# A nanobody against a Myrnavirus NadR/Ttd14 AAA domain-containing protein

Target sequence: MTLVKVALTGTHGVGKTFIVDNVAALALNEGWQVNIVYSPTRRVKKLGAAYGMKNNMDGDWHFQWHVMSQTQLRAWEAEEYLTEFSSAPDAPKLIIGDRCLWDPCAYTADLLHRIAATSIASADAHRRKNLLEDVYRLGHLTASTDTFWDRVFFKPHHPDHLTPDPDRLDDRDYQLAVEKRFEEILEGRDVGRLDIDRNVAVDELWKWISDQAS

Starting nanobody, numbered sequentially along the chain: QVQLQESGGGLVQAGSSLRLACAATGSGYIITVLGWYRQAPGKQRGMVAIILDSGDANYADSVKGRFTISRDNAKNTVYLQMNSLKPEDTATYYCHAVAYDARLPVDAVTAYWGQGTQVTVSS

In silico complex, binder last:
Amino acid sequence: MTLVKVALTGTHGVGKTFIVDNVAALALNEGWQVNIVYSPTRRVKKLGAAYGMKNNMDGDWHFQWHVMSQTQLRAWEAEEYLTEFSSAPDAPKLIIGDRCLWDPCAYTADLLHRIAATSIASADAHRRKNLLEDVYRLGHLTASTDTFWDRVFFKPHHPDHLTPDPDRLDDRDYQLAVEKRFEEILEGRDVGRLDIDRNVAVDELWKWISDQAS
Amino acid sequence: QVQLQESGGGLVQAGSSLRLACAATGSGYIITVLGWYRQAPGKQRGMVAIILDSGDANYADSVKGRFTISRDNAKNTVYLQMNSLKPEDTATYYCHAVAYDARLPVDAVTAYWGQGTQVTVSS
């Protein structure tokens, strides 16, 4: 009946998973069926390593390309599962994403920004830059034309907190550099902005979601 | 497939403390949230406290500062330390888990509930 699809986007360490898990618990308590689309980052790292994907400069474009592809596929699978295997077909349904296609776009943009800052002249550095540019353009086009999510919500950092992220290095400078890429990429787009306090963000997001069912 | 075993309820006087425990088991499942809900007779079941595997916790306003939730990830066990108990804390307390089957290609989460343990606070 009711199907609401939302994604959280933003740099690492801002509490996206905390918000996702808490909103999912609230929705379940209200009788919703819930599928979560967790970030594919850890799985891409694990499987990529097993099948020879490099984890250095030569491999970072390859990693971002897989993350982009898997992000969209997992979102589609979450909806397919809810529509085909629902145990309560009349219950309201929530798909909530812990990241979306804007996330690998922002991380790829950060890599390109770092390459520009180092003034690398080697042939390997030029090839890496060109591949990252290609991945960024494809990801950005795909994210810009994607109509899967009913709403995307950006979670800004909290100045007093850095939430550990097992998939990313915990570095305030890195967190803020990537956040700057998010803000540049999302400028002018119809994206919701969540409170810096993750507990307030939980309540804001749940209110928005539950309002869609009324 | 997730099973929850509660312990630690009872009858106490106002101002006393109690500690609830809940052990969660579920082969092949990932438990993302553990916590406690409570229900007094004639009332709706309400969240008391929940905790993520990171240790991050969320509390109902009515228990902030008095109750503390903690989690032992090695044992998949959640604890609720209830201090400064009031008669209005009288309820059946239910262990709660949110989990998904890690064998599936999707993370379809489901809520699981324990059988409940009675906490009664007399004045």

All structures and binding outcomes here were predicted by computation, and none came from an experiment.

## CDR3 along the target's strand and helices

The first mutant changed the binder's Pro105 to Leu, in CDR3, where proline had grazed the target's Arg74 and Glu77. It scored below the starting design, which remained the reference, the best design so far. Leucine packed against Glu77, but a greasy contact with an acidic residue probably did not repay the loss of proline's rigidity.

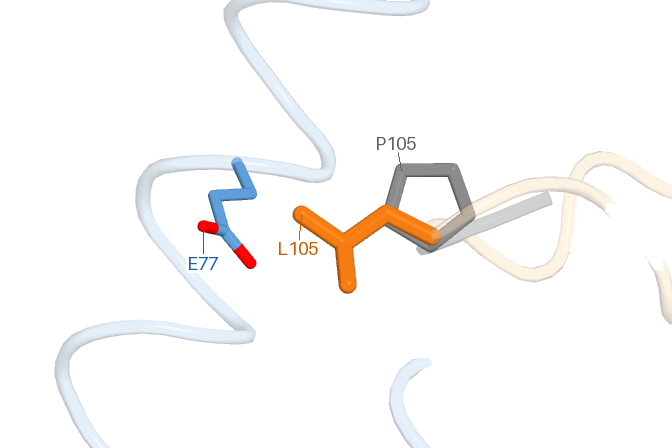
Pro105 to Leu beside the target's Glu77, with the old side chain gray, the new one orange and target residues blue. Dashes in these pictures mark polar contacts in a single prediction; the text counts only contacts that most of the models share.

Next came Ala108 to Met, at a CDR3 position resting on the target's helical Tyr81. The modelled interaction weakened. Methionine reached Leu82 but gave up Tyr81, apparently a poor trade.

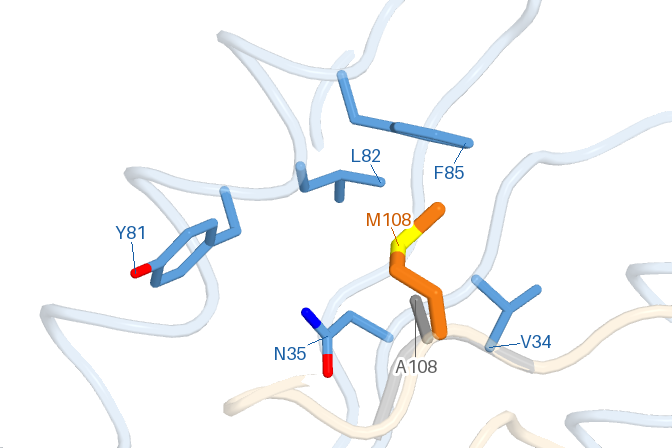
Ala108 to Met near the target's Asn35, Tyr81 and Leu82.

The binder's Asp107 made a backbone hydrogen bond to Ile36 in the target's strand and leaned on Tyr38. Swapping Asp107 to His left the score about level, and the reference stood. Histidine kept both contacts, suggesting that the negative charge mattered little.

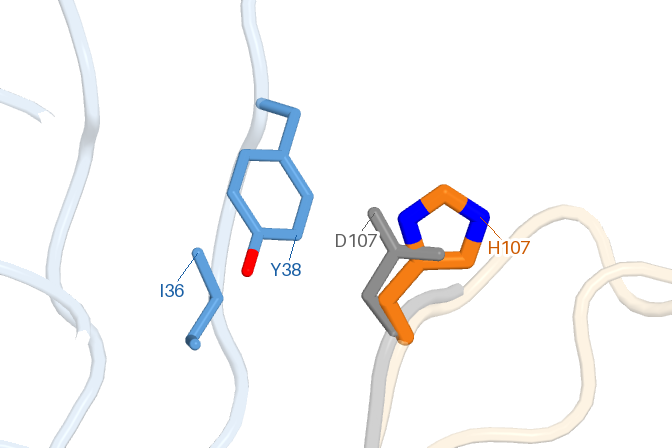
Asp107 to His beside the target's Ile36 and Tyr38.

Val98 to Tyr replaced a CDR3 side chain that sat against Ala25 and Leu28 on a target helix. This mutant scored far below the reference. No reliable binding pose emerged, probably because the ring was too large for that space.

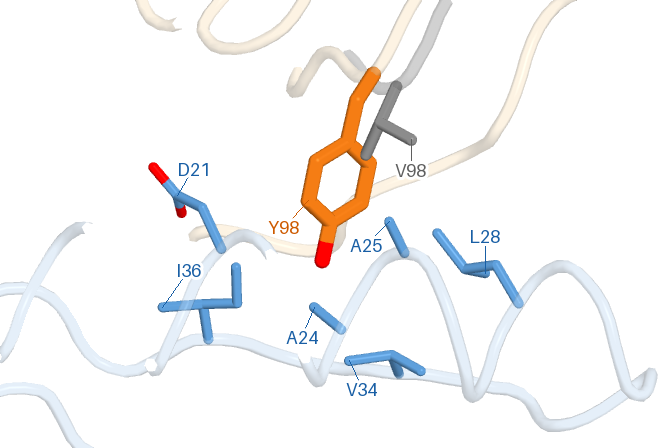
Val98 to Tyr among the target's Asp21, Ala25 and Leu28.

The following mutant combined Asn58 to Tyr in CDR2 with Tyr100 to Val in CDR3. The old residues had, respectively, hydrogen-bonded to the target's Asn22 and packed on its Tyr38. The predicted interaction became much weaker. With no trustworthy pose, neither swap could be singled out.

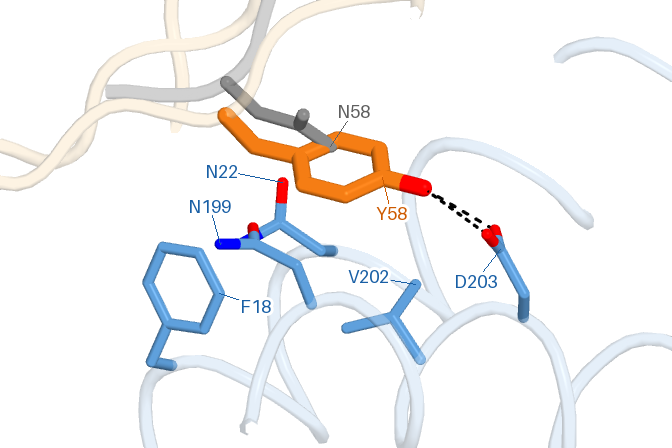
Asn58 to Tyr near the target's Phe18, Asn22 and Asn199.

Asp107 to Met revisited the binder position paired with the target's Ile36 and touching Tyr38. It scored above the reference and replaced it. Methionine preserved those contacts and added packing against Ile36, although the binder's Tyr100 slipped off Tyr38. Since histidine had not helped, the added hydrophobic contact was a likelier explanation than removal of the charge.

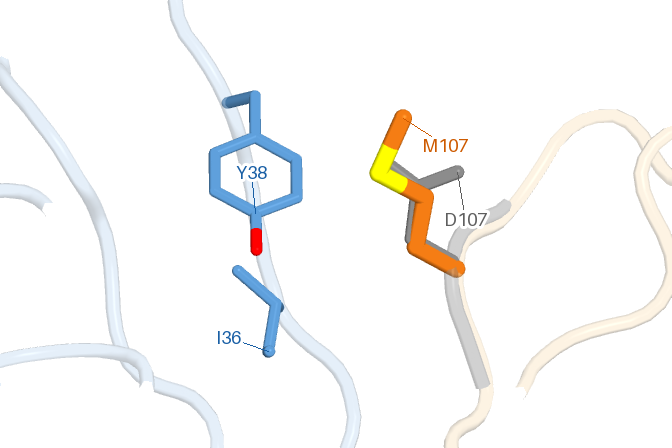
Asp107 to Met beside the target's Ile36 and Tyr38.

Three neighbours then changed together: Met107 to Asn, Ala108 to Phe and Val109 to Met. Met107 had lain against the target's Ile36 and Tyr38, while Ala108 now only brushed Val34, Asn35 and Tyr81. Val109 had packed on Leu28, Val34 and Ile36, with a backbone bond to Val34. The modelled interaction strengthened, and all three swaps were carried forward.

Asn107 traded packing on the target's Ile36 for an extra hydrogen bond to its backbone. Phe108 spread across Gln33, Asn35, Tyr81 and Leu82, and its backbone bonded to Asn35. Met109 lost Leu28 but held the strand, and the binder's Tyr100 returned to Tyr38. Closer strand pairing and a ring spanning strand and helix plausibly helped, though the credit could not be divided.

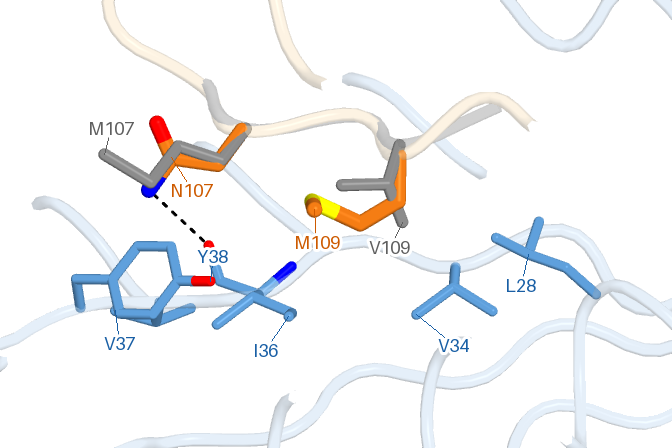
Val109 to Met and Met107 to Asn along the target's Val34, Ile36 and Tyr38.

## The CDR2 salt bridge and the CDR3 contacts

Asp56 to Pro was paired with Phe108 to Tyr. In CDR2, Asp56 had packed on the target's Phe18 and formed a salt bridge with Arg198, while Phe108 covered the patch around Tyr81. The pair scored far below the reference. Pro56 kept Phe18 but lost the salt bridge, and Tyr108 retained the ring's contacts while adding a hydrogen bond to Gln33. The lost charge pair and a constrained CDR2 backbone were plausible causes, but neither swap was tested alone.

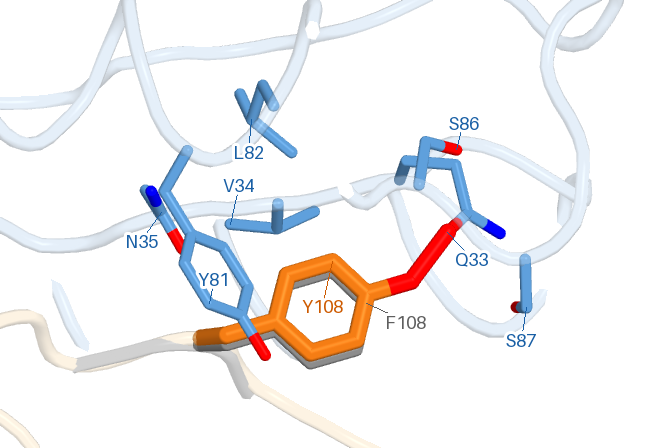
Phe108 to Tyr among the target's Gln33, Asn35, Tyr81 and Leu82.

Another mutant carried Thr32 to Tyr, Tyr100 to Glu and Val106 to Thr. Thr32, in CDR1, had skimmed the target's Asp21 and Tyr38, Tyr100 had rested on Tyr38, and Val106 on Glu77 and Tyr81. Predicted binding weakened sharply, and no dependable pose was found. Added bulk in CDR1 or polar groups at the two packing positions could have been responsible.

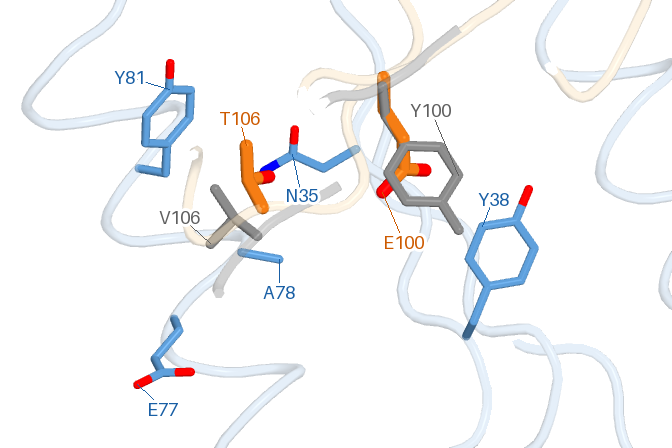
Val106 to Thr and Tyr100 to Glu, laid onto the earlier design's pose, near the target's Tyr38, Glu77 and Tyr81.

Ala102 to Arg, Phe108 to Leu and Met109 to Leu were made together in CDR3. Ala102 had no stable target contact, whereas the other two lined the target's strand from Gln33 to Ile36. The score fell far below the reference. The pose was uncertain, so a poorer fit of the leucines against the strand remained only a guess.

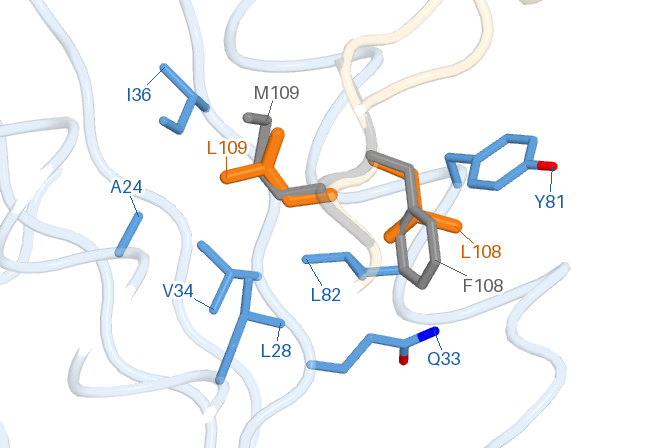
Phe108 to Leu and Met109 to Leu near the target's Val34, Ile36 and Tyr81.

Ile50 to Thr, in CDR2, came with Arg103 to Asn, in CDR3. Ile50 had just reached the target's Asn22, and Arg103 had no lasting contact. This mutant scored above the reference and took its place. The contacts did not explain why: both positions touched as little as before, and the binder's Tyr100 lost its packing on Tyr38.

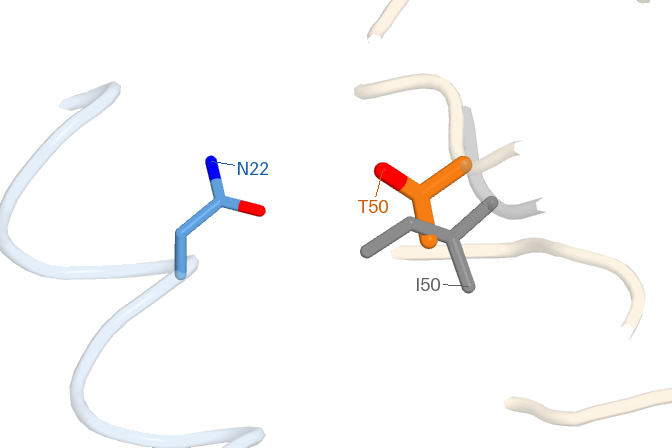
Ile50 to Thr beside the target's Asn22.

Asp56 to Glu lengthened the binder's acidic side chain facing the target's Phe18 and Arg198. The modelled interaction was essentially unchanged, so aspartate stayed. Glutamate kept the packing and the salt bridge, suggesting that either length would serve.

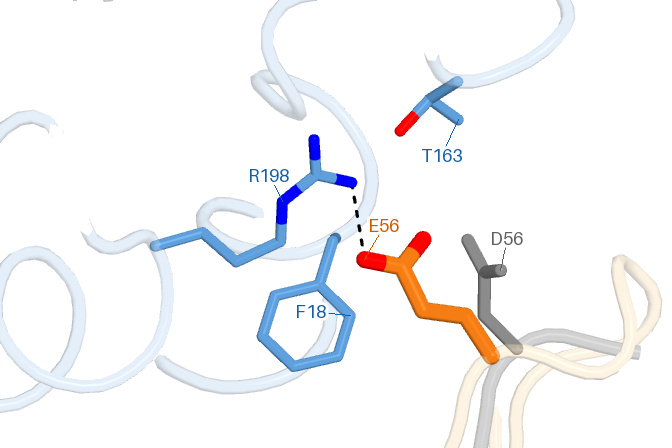
Asp56 to Glu between the target's Phe18 and Arg198.

## Around the target's Phe18 to Asn29 helix

Val98 to Leu modestly enlarged the binder residue seated on the target's Ala25 and Leu28. It scored below the reference. Leucine contacted Asp21 instead, and the binder's framework Tyr37 lost a hydrogen bond to Asn29. Together with the tyrosine result, this pointed to a snug site suited to valine.

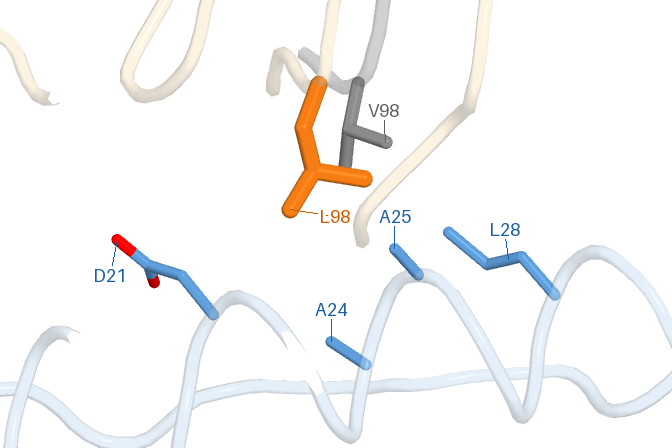
Val98 to Leu near the target's Asp21, Ala25 and Leu28.

Thr32 to Leu altered the CDR1 residue that lightly touched the target's Asp21 and Tyr38. The predicted interaction grew far weaker, with no convincing pose. Both mutants with a larger residue here had fared badly, so crowding or a disturbed CDR1 seemed possible.

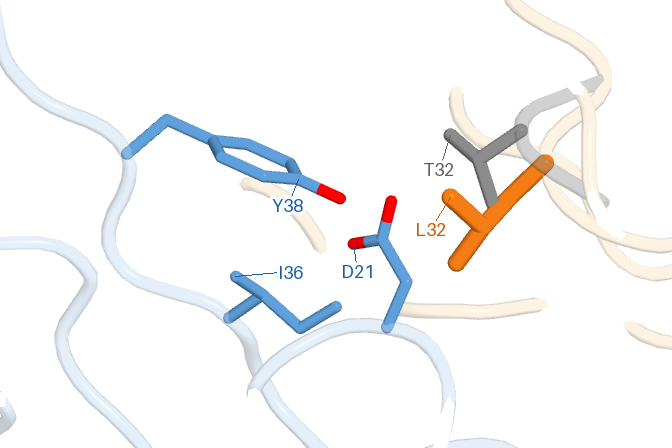
Thr32 to Leu near the target's Asp21, Ile36 and Tyr38.

By now the binder's Asn58 only grazed the target's Phe18, Asn22 and Asn199. Asn58 to Glu scored about even with the reference and was not kept. Glutamate packed on Phe18 and hydrogen-bonded to Asn199, and the binder's Tyr100 regained Tyr38. The cost of shielding a charge from water may have offset those gains.

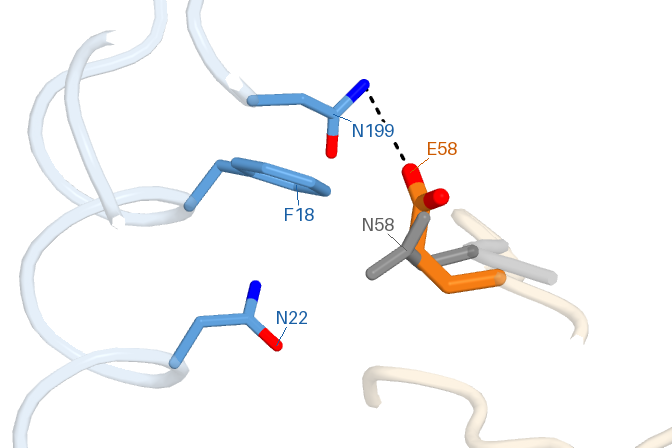
Asn58 to Glu among the target's Phe18, Asn22 and Asn199.

Asp56 to Gly accompanied Phe108 to Tyr, changing the binder's partner for the target's Arg198 and its ring on Tyr81. The modelled interaction weakened. Glycine lost the salt bridge and scarcely reached Phe18, while Tyr108 again bonded to Gln33. Elsewhere, the binder's Thr50 gained a hydrogen bond to Asn22 and Tyr100 packed on Tyr38, but Tyr37 lost its bond to Asn29. The smaller drop than with Pro56 suggested that proline carried an extra cost. Both mutants contained Tyr108, so the salt bridge's own contribution stayed uncertain.

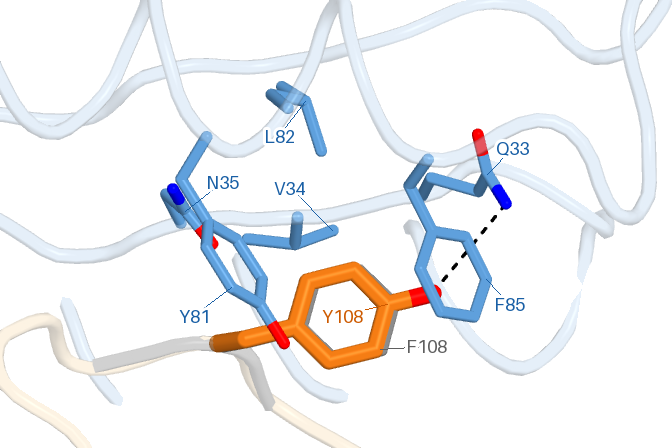
Phe108 to Tyr beside the target's Gln33, Asn35, Tyr81 and Leu82.

## The middle of CDR3

Leu104 to Tyr replaced a binder side chain that lay against the target's Tyr81. The mutant scored far below the reference. Tyrosine found no steady contact, and the binder's Tyr37 lost its bond to Asn29. The larger ring probably could not fit where leucine had.

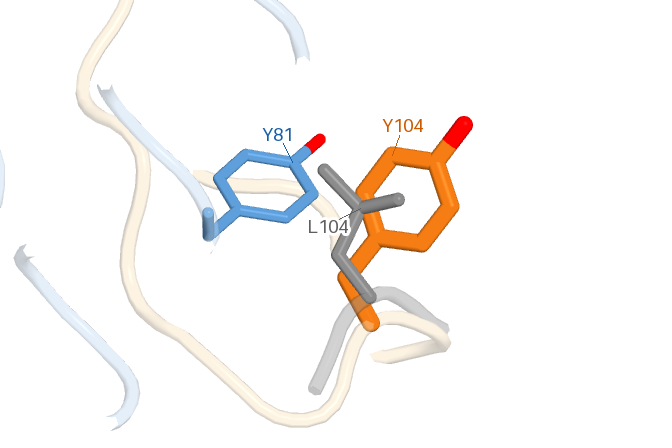
Leu104 to Tyr near the target's Tyr81.

Ala102 to Pro changed a binder position with no persistent target contact. The modelled interaction strengthened, and the swap was kept. Proline made no steady contact either, but the binder's framework Arg45 gained hydrogen bonds to the target's Asn29 as Tyr37 lost its own, and Thr50 bonded to Asn22. Proline may have stiffened CDR3 in a favorable shape, though that was only an inference.

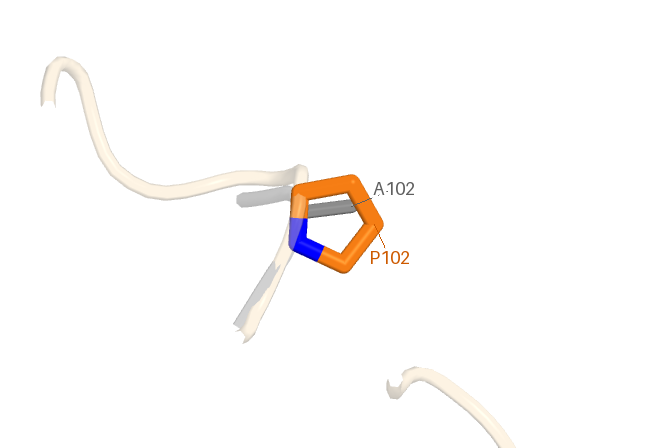
Ala102 to Pro, with no target residue close enough to be drawn.

## The whole interface

This last mutant was the best overall, scoring far above the start with a confidently predicted interface. It differed from the start at Thr50, Pro102, Asn103, Asn107, Phe108 and Met109.

Final sequence: QVQLQESGGGLVQAGSSLRLACAATGSGYIITVLGWYRQAPGKQRGMVATILDSGDANYADSVKGRFTISRDNAKNTVYLQMNSLKPEDTATYYCHAVAYDPNLPVNFMTAYWGQGTQVTVSS

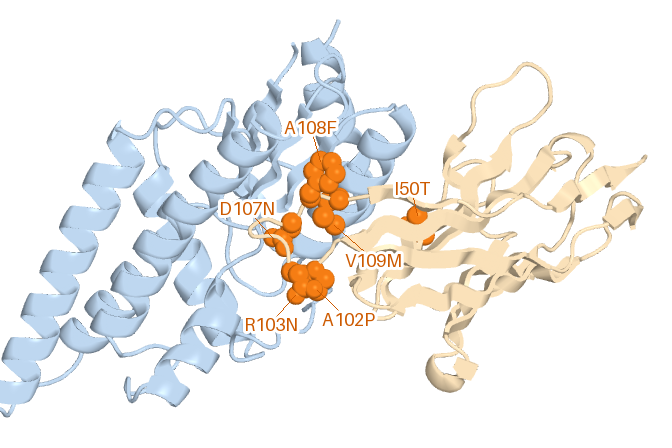
The final complex, with the target pale blue, the binder pale orange and side chains that differ from the start as orange spheres.

The predictions favored a CDR3 whose positions 107 to 109 paired with the target's Val34 to Ile36 strand. Methionine worked at 107, as did asparagine alongside Phe108 and Met109, with the ring reaching the target's Tyr81 and Leu82. They also favored a compact Val98 on the target's Ala25 and Leu28, Leu104 rather than tyrosine, and proline at 102 and 105. In CDR2, the best design placed Leu52 on the target's Phe18 and Asp21, Thr50 by Asn22, and an acid at 56 facing Arg198, where aspartate or glutamate served.

The swaps to avoid, by these predictions, were larger side chains at binder positions 32, 98 and 104, leucine at 105 and methionine at 108. Replacing Tyr100, Val106 or Phe108, or removing the acid at 56, also looked risky, although those swaps were only tried in combination.